# Shaping a minibinder against a Bacillales pathogenicity locus protein

The target is a Bacillales protein annotated as a pathogenicity locus, or possibly one domain of it. Its binding site spans helices and loops, mixing aromatic rings with charged side chains.

Target sequence: MEEISKGGESCLGTTTKLPLTNEEKSLLRKAKVKINDLNHFNTEDIARMLNTTFFKANTLKGLAEFQTVPSIGYQLAEKLVFKLDIYSLSEIKDRTAADLFDQLEKQLGVWTDSCVEDQIRCVINYANNPGSTKQWFDFTEERKGYRKLYGFPEDRPVKAWYE

Starting binder, 74 residues: MTRYEAIKLKIKQHLENEPGAGDKALYYFVSSLVDDYGLTEEQLKKAFKELGRSTESKQFKRWLKALRKAKAAQ

Folding the sequences together gives this model.
């Protein structure tokens, strides 16, 4: 769907993306479990259902859970899980978005898009306010205010992600 | 890759990965790229044209107007 004016029909409409093998997709179909519902199962049940490791099941559960947040897709979910080792809304609930963004940039060794911090704020807000309909861009002013007052760490990477 | 190419790639990826996000999300995303990377209006027009998007639409013109206002307020 390329036309933005039709995007309103999919306002519920972030499709959960998971790095599933073809066999794992088949196992989900056999179990009659939707990808969007996978986060409702405990990790051990996911591992048995998909014939996979506990570690992979926990990864999949975390990725699915973060994608339930309005306006949050796979790209942010993978940063939280694979780069920041955060696997649930419960786990991120008491974290600070600016600290996590700074940690992410330090781990990557590069600076990157400031809207990623807005997305992290959105996830944290949802963790503390389940049912929130706020989207990541509702946090842009808050992030700008914070960074105007407090800046970035002195050791912030100077190299951009595209370099 | 160049800064321009990188930013065009980011816009392309947003358009492909967030088809249901709507005009508001795209506006804020592009605005953040302008802030982060210092894109000119000409670079933004060029990027959208190269991605096959109209730069003559009412929507795009509203974006440019809003970006000019935000820039002037700094």
């Amino acid at each position: 769907m390329e036309e933005i004016s039709k995007g309103g029909e999919s306002c519920l409409g972030t499709t959960t993306k998971l790095p599933l093998t073809n066999e794992e997709k088949s196992l989900l179909r056999k179990a009659k479990v939707k990808i969007n519902d996978l986060n409702h199962f405990n990790t051990e049940d996911i591992a048995r259902m998909l014939n996979t490791t506990f570690f992979k099941a926990n990864t999949l559960k975390g990725l699915a859970e973060f994608q339930t947040v309005p306006s949050i897709g796979y790209q942010l979910a993978e940063k939280l899980v694979f780069k920041l080792d955060i696997y649930s809304l419960s786990e991120i609930k008491d974290r600070t978005a600016a600290d996590l963004f700074d940690q992410l940039e330090k781990q990557l060794g590069v600076w990157t898009d400031s809207c990623v911090e807005d997305q992290i704020r959105c996830v944290i807000n949802y963790a503390n306010n389940p049912g929130s309909t706020k989207q990541w861009f509702d946090f842009t002013e808050e992030r700008k205010g914070y960074r105007k007052l407090y800046g970035f760490p002195e050791d912030r990477p100077v190299k951009a992600w595209y370099e | 890759m160049t800064r321009y190419e990188a930013i065009k790639l980011k816009i392309k990826q947003h358009l492909e990965n967030e088809p249901g996000a709507g005009d508001k999300a795209l506006y804020y995303f592009v605005s953040s790229l302008v802030d982060d990377y210092g894109l000119t209006e000409e670079q933004l027009k060029k990027a959208f044209k190269e991605l096959g998007r109209s730069t003559e639409s009412k929507q795009f013109k509203r974006w440019l107007k809003a970006l000019r206002k935000a820039k002037a307020a700094q």

Every structure and outcome here comes from comparing computed models, and none is measured. Each variant is made from the best design so far, which we call the parent sequence.

## The aromatic patches and the first helix

Binder Tyr28 rests against target Trp136 and Phe137, while binder Gln59 has no lasting contact. Does Tyr28→Leu + Gln59→Glu leave binding unchanged?

No, predicted binding falls sharply. Neither new residue holds the target, and the binder docks differently. Leucine probably cannot replace a broad ring against two aromatics, though the swaps are not tested separately.

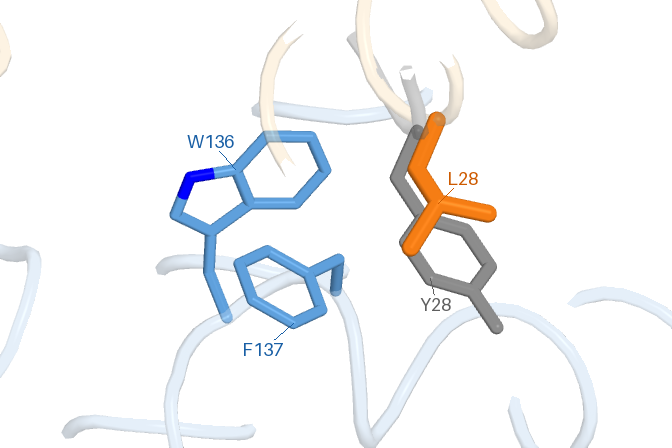
Tyr28→Leu beside target Trp136 and Phe137, with the old side chain gray, the new one orange and target residues blue. Here and below, any dashes link polar atoms that lie close in one sampled model; a bond that most other predictions lack is treated as absent in the text.

Binder Thr2 grazes target Tyr162. Would you call Thr2→Leu + Gln59→Ile better, worse or a tie?

Worse, by prediction. Neither replacement makes steady contact, and the binder shifts. Its Arg3 loses a hydrogen bond to target Tyr162, and its Tyr37 trades packing on target Trp111 for Trp161, so the cost may be indirect.

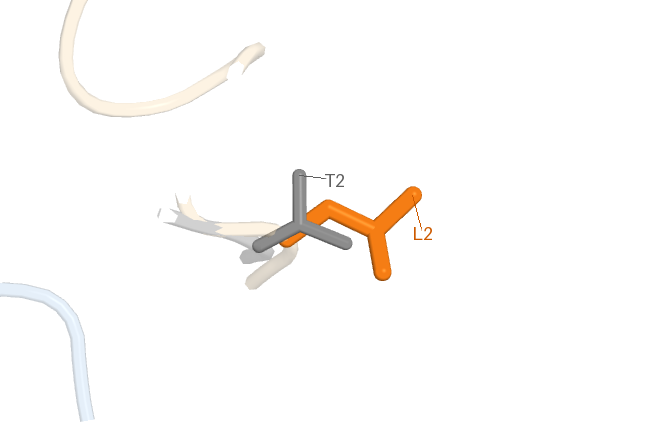
Thr2→Leu, with no target residue near enough to draw.

Binder His14, in the first helix, has no steady partner on the target. Does His14→Gln make a better or a worse binder?

A worse one, in the model. Glutamine finds no partner either, and the contacts leave the decline unexplained.

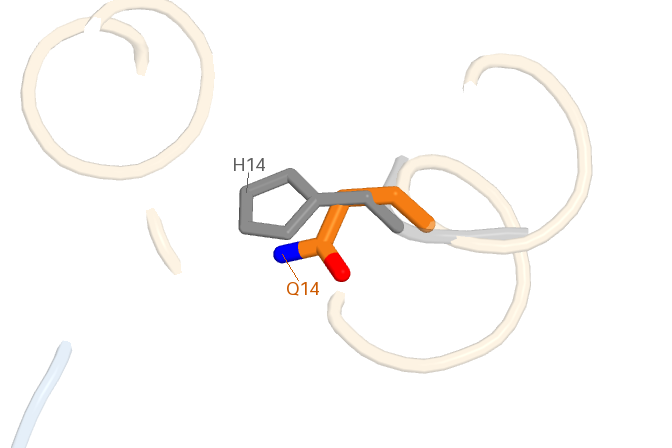
His14→Gln, with no target residue in drawing range.

Binder Ala6 nestles against target Trp161 and Tyr162, and binder Ala25 brushes target Trp136 and Phe137. Is Ala6→Val + Ala25→Tyr favourable or unfavourable?

Strongly unfavourable, as computed. The new tyrosine meets target Ser71 and Trp136, hydrogen-bonding to the latter, but the valine keeps only target Tyr162. The binder shifts, and its Arg3 lets go of that ring. One or both positions may lack room for a larger side chain.

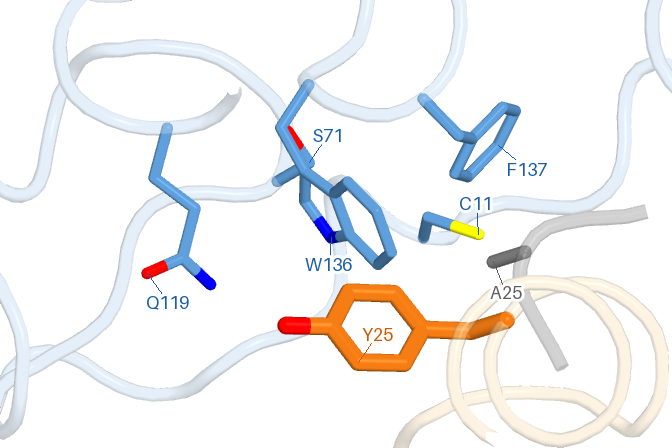
Ala25→Tyr among target Ser71, Trp136 and Phe137.

Binder Phe29 lies against target Cys115 and Trp136, while binder Glu18 sits in a loop without stable contact. Is Glu18→Ala + Phe29→Tyr likely to strengthen binding?

No, it is expected to weaken it. Tyrosine keeps both partners, while the packing of binder Tyr37 moves from target Trp111 to Trp161. The added hydroxyl may suit this nonpolar spot poorly, but the loop swap could also be responsible.

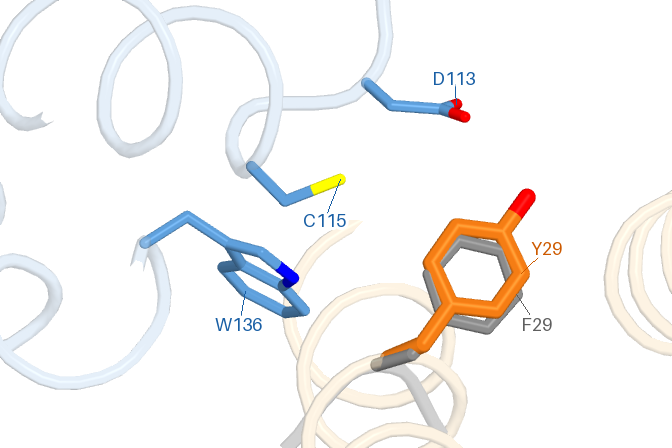
Phe29→Tyr near target Asp113, Cys115 and Trp136.

Suppose we remove that same ring. Does Phe29→Ala affect binding?

It seems to: modelled binding weakens greatly. Alanine still touches target Trp136 but loses Cys115, and the binder moves. The ring's bulk probably helps seat the second helix.

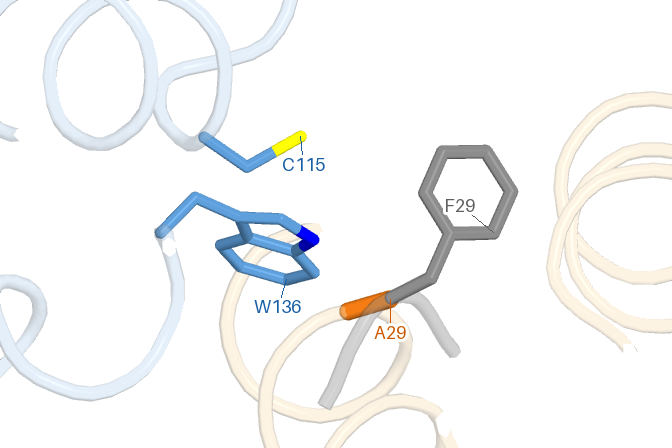
Phe29→Ala beside target Cys115 and Trp136.

## The polar contacts and the rim

Binder Lys24 leans on target Phe137. Binder Asp36 hydrogen-bonds to the backbone and side chain of target Ser114, close to the like charge of target Asp113. Does Lys24→Glu + Asp36→Glu leave binding as it is?

No, predicted binding drops steeply, and the binder cannot be placed reliably. A longer acid might spoil the hydrogen bonds, or reversing the lysine's charge might repel target Asp138.

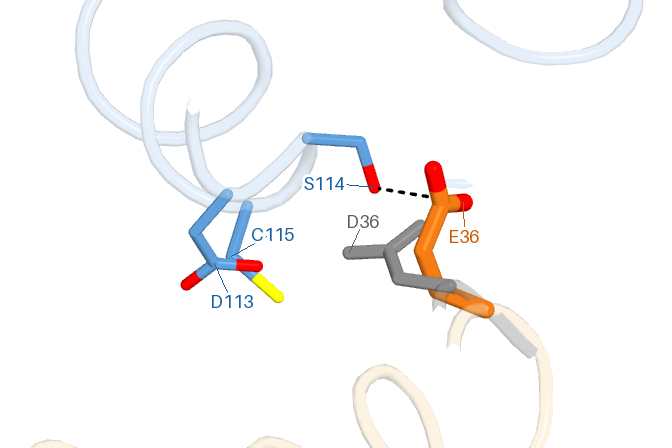
Asp36→Glu near target Asp113, Ser114 and Cys115.

Binder Gln13, in the first helix, just reaches target Gln75. Is Gln13→Met better, worse or a tie?

Better, by prediction, and it becomes the parent sequence. Methionine also only skims Gln75, but the binder resettles. Its Met1 packs against target Tyr162 and forms a backbone hydrogen bond with it, and its Lys24 gains a salt bridge to target Asp138. Its Phe29 leaves target Cys115 and Trp136. The gain seems to come from this new seating.

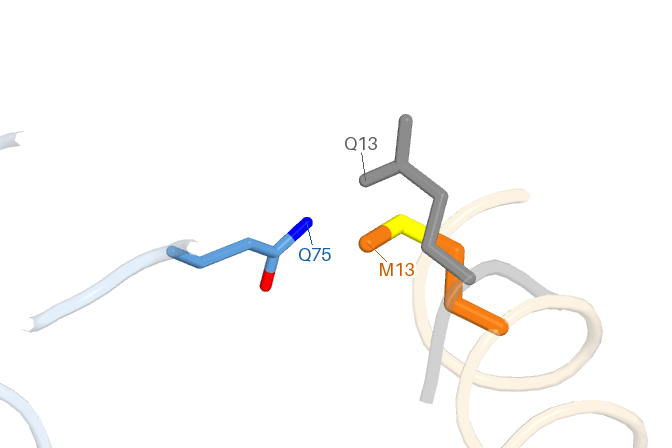
Gln13→Met beside target Gln75.

## The second helix and the loops

Binder Ala25 now sits against target Phe137, while binder Tyr27 makes no regular contact. Does Ala25→Phe + Tyr27→Leu give a better or a worse binder?

A worse one, as modelled, although phenylalanine reaches both target Trp136 and Phe137. Bulk at position 25 again accompanies a loss, which suggests crowding, but again a second swap clouds the verdict.

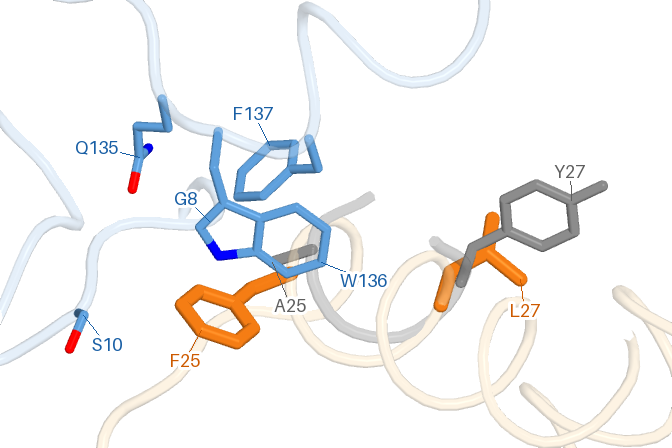
Ala25→Phe + Tyr27→Leu, with target residues including Trp136 and Phe137.

Consider a smaller change against the same target ring. Is Ala25→Ser favourable or unfavourable?

Neither, as the prediction looks neutral. Serine keeps the contact with target Phe137, so small size may matter more here than polarity.

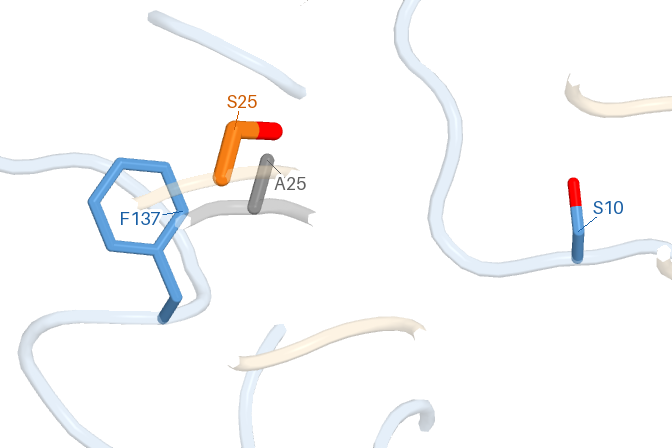
Ala25→Ser near target Ser10 and Phe137.

Binder Glu18 now lightly touches target Ser10, Cys11 and Leu12, and binder Asp36 still holds target Ser114. Is Glu18→Leu + Asp36→Asn likely to strengthen binding?

No, computed binding weakens. Yet leucine settles on target Leu12, and asparagine keeps the hydrogen bonds while removing the like charge near target Asp113. These contacts do not account for the loss.

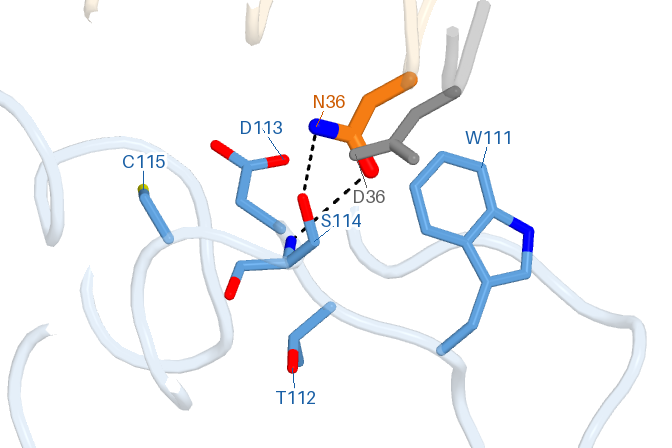
Asp36→Asn beside the target stretch from Trp111 to Cys115.

Binder Lys10 lies along target Trp161 and forms a salt bridge with target Asp113, the acid near binder Asp36. Does Lys10→Val + Asp36→Lys affect binding?

It appears to: predicted binding is far weaker, with no dependable docking. Valine cannot form the salt bridge, and lysine probably fits poorly at target Ser114. Either could be decisive.

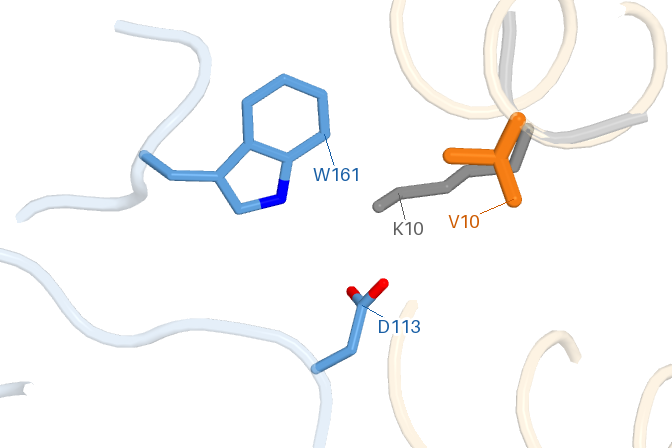
Lys10→Val laid onto the parent's pose, with target Asp113 and Trp161.

Binder Thr55 occupies a loop with no sustained target contact. Does Thr55→Ile leave binding unchanged?

No, modelled binding falls a long way. Isoleucine makes no steady contact either, but the binder shifts. Its Lys24 loses the bridge to target Asp138, and its Tyr28 and Tyr37 lose packing on target Thr140 and Asp113, respectively. Threonine may support the binder's own shape.

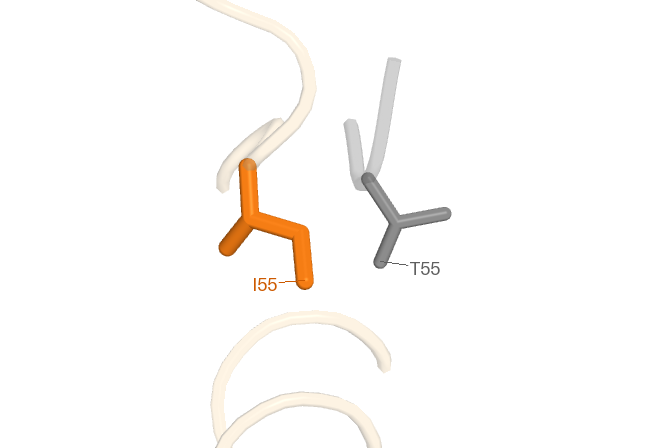
Thr55→Ile, with the old binder laid onto the new pose and no target residue close enough to draw.

## The edges of the interface

Binder Met13 makes only glancing contact with target Gln75. Would you rate Met13→Glu better, worse or a tie?

Far worse, by prediction. Glutamate still grazes Gln75, but the earlier rearrangement reverses: binder Phe29 returns to target Cys115 and Trp136, while binder Met1 and Lys24 lose their added contacts. Methionine outperforms both glutamine and glutamate, suggesting that this position prefers a nonpolar side chain.

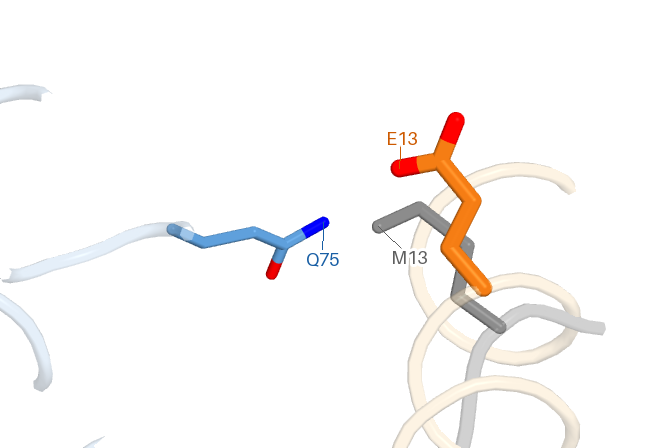
Met13→Glu beside target Gln75.

Binder Ser31 scarcely reaches target Lys144, and binder Ala70, in the fourth helix, has no steady contact. Does Ser31→Met + Ala70→Val make a better or a worse binder?

A better one, as computed, and both swaps join the parent sequence. The new methionine lies against target Lys144, while the valine stays unengaged. Binder Met13 gains packing on target Leu12, and binder Tyr28 on target Glu141. Methionine plausibly covers the lysine's hydrocarbon stem, though neither swap can claim the gain alone.

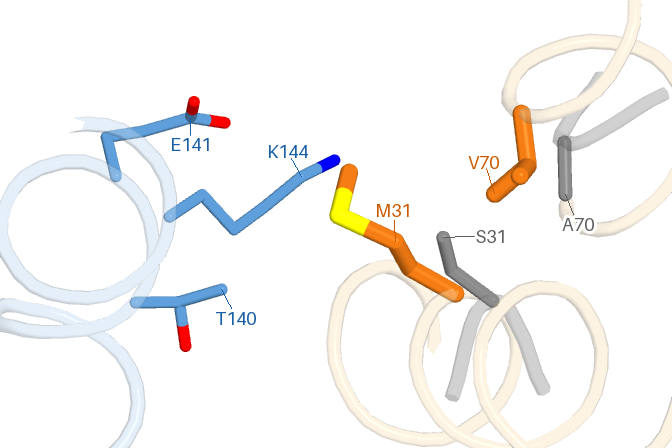
Ser31→Met + Ala70→Val, with target Thr140, Glu141 and Lys144.

Binder Leu9 and His14 now rest on target Ile4 and Leu12, respectively. Is Leu9→Tyr + His14→Gln favourable or unfavourable?

Neither: predicted binding is comparable, and the parent sequence stays. Tyrosine meets target Gly8, and glutamine keeps target Leu12 while hydrogen-bonding to Ser10. Binder Lys10 and Met13 lose packing on target Trp161 and Leu12, respectively, so gains and losses may cancel.

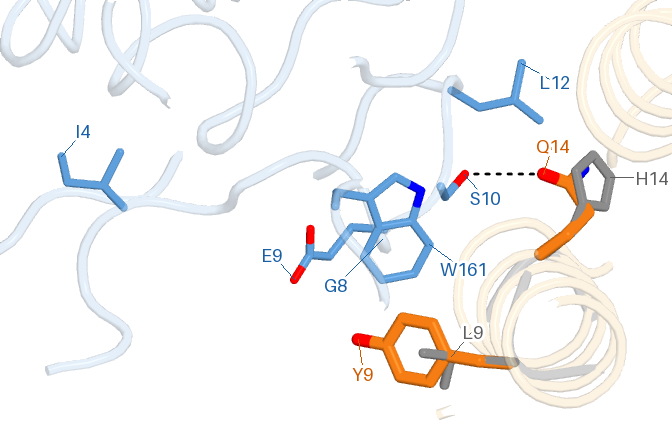
Leu9→Tyr + His14→Gln among target Ile4, Gly8, Ser10 and Leu12.

## The whole interface

The best design carries Gln13→Met + Ser31→Met + Ala70→Val. Its interface is confidently modelled, and it is predicted to bind far better than the start.

Final sequence: MTRYEAIKLKIKMHLENEPGAGDKALYYFVMSLVDDYGLTEEQLKKAFKELGRSTESKQFKRWLKALRKVKAAQ

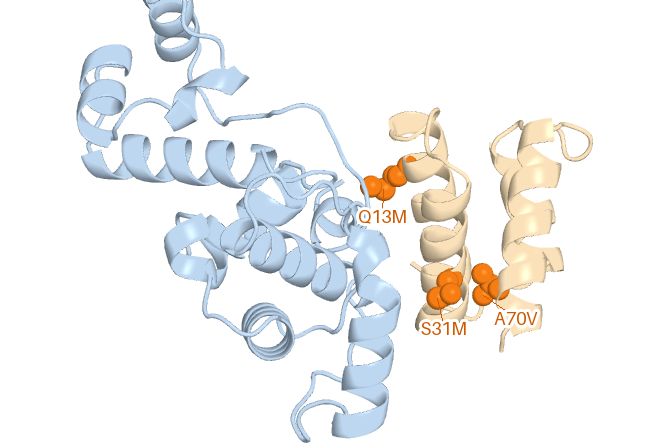
The final complex, with the target pale blue, the binder pale orange and the changed side chains as orange spheres.

So what does this target want? The predictions favour covering both aromatic patches. Binder Met1, Arg3, Ala6 and Tyr37 gather around target Trp161 and Tyr162, while the ring of binder Tyr28 covers target Trp136 and Phe137. They also favour phenylalanine at binder position 29, methionine at 13 and, at least alongside Val70, methionine at 31.

The favoured polar arrangement pairs binder Lys10, Lys24 and Asp35 with target Asp113, Asp138 and Lys144, respectively, and keeps binder Asp36 on target Ser114.

On the binder, the predictions argue against an acid at position 13 and isoleucine at 55. Less certainly, because those swaps come in pairs, they discourage enlarging Ala6, putting a ring at 25, or replacing Lys10, Lys24, Tyr28 or Asp36.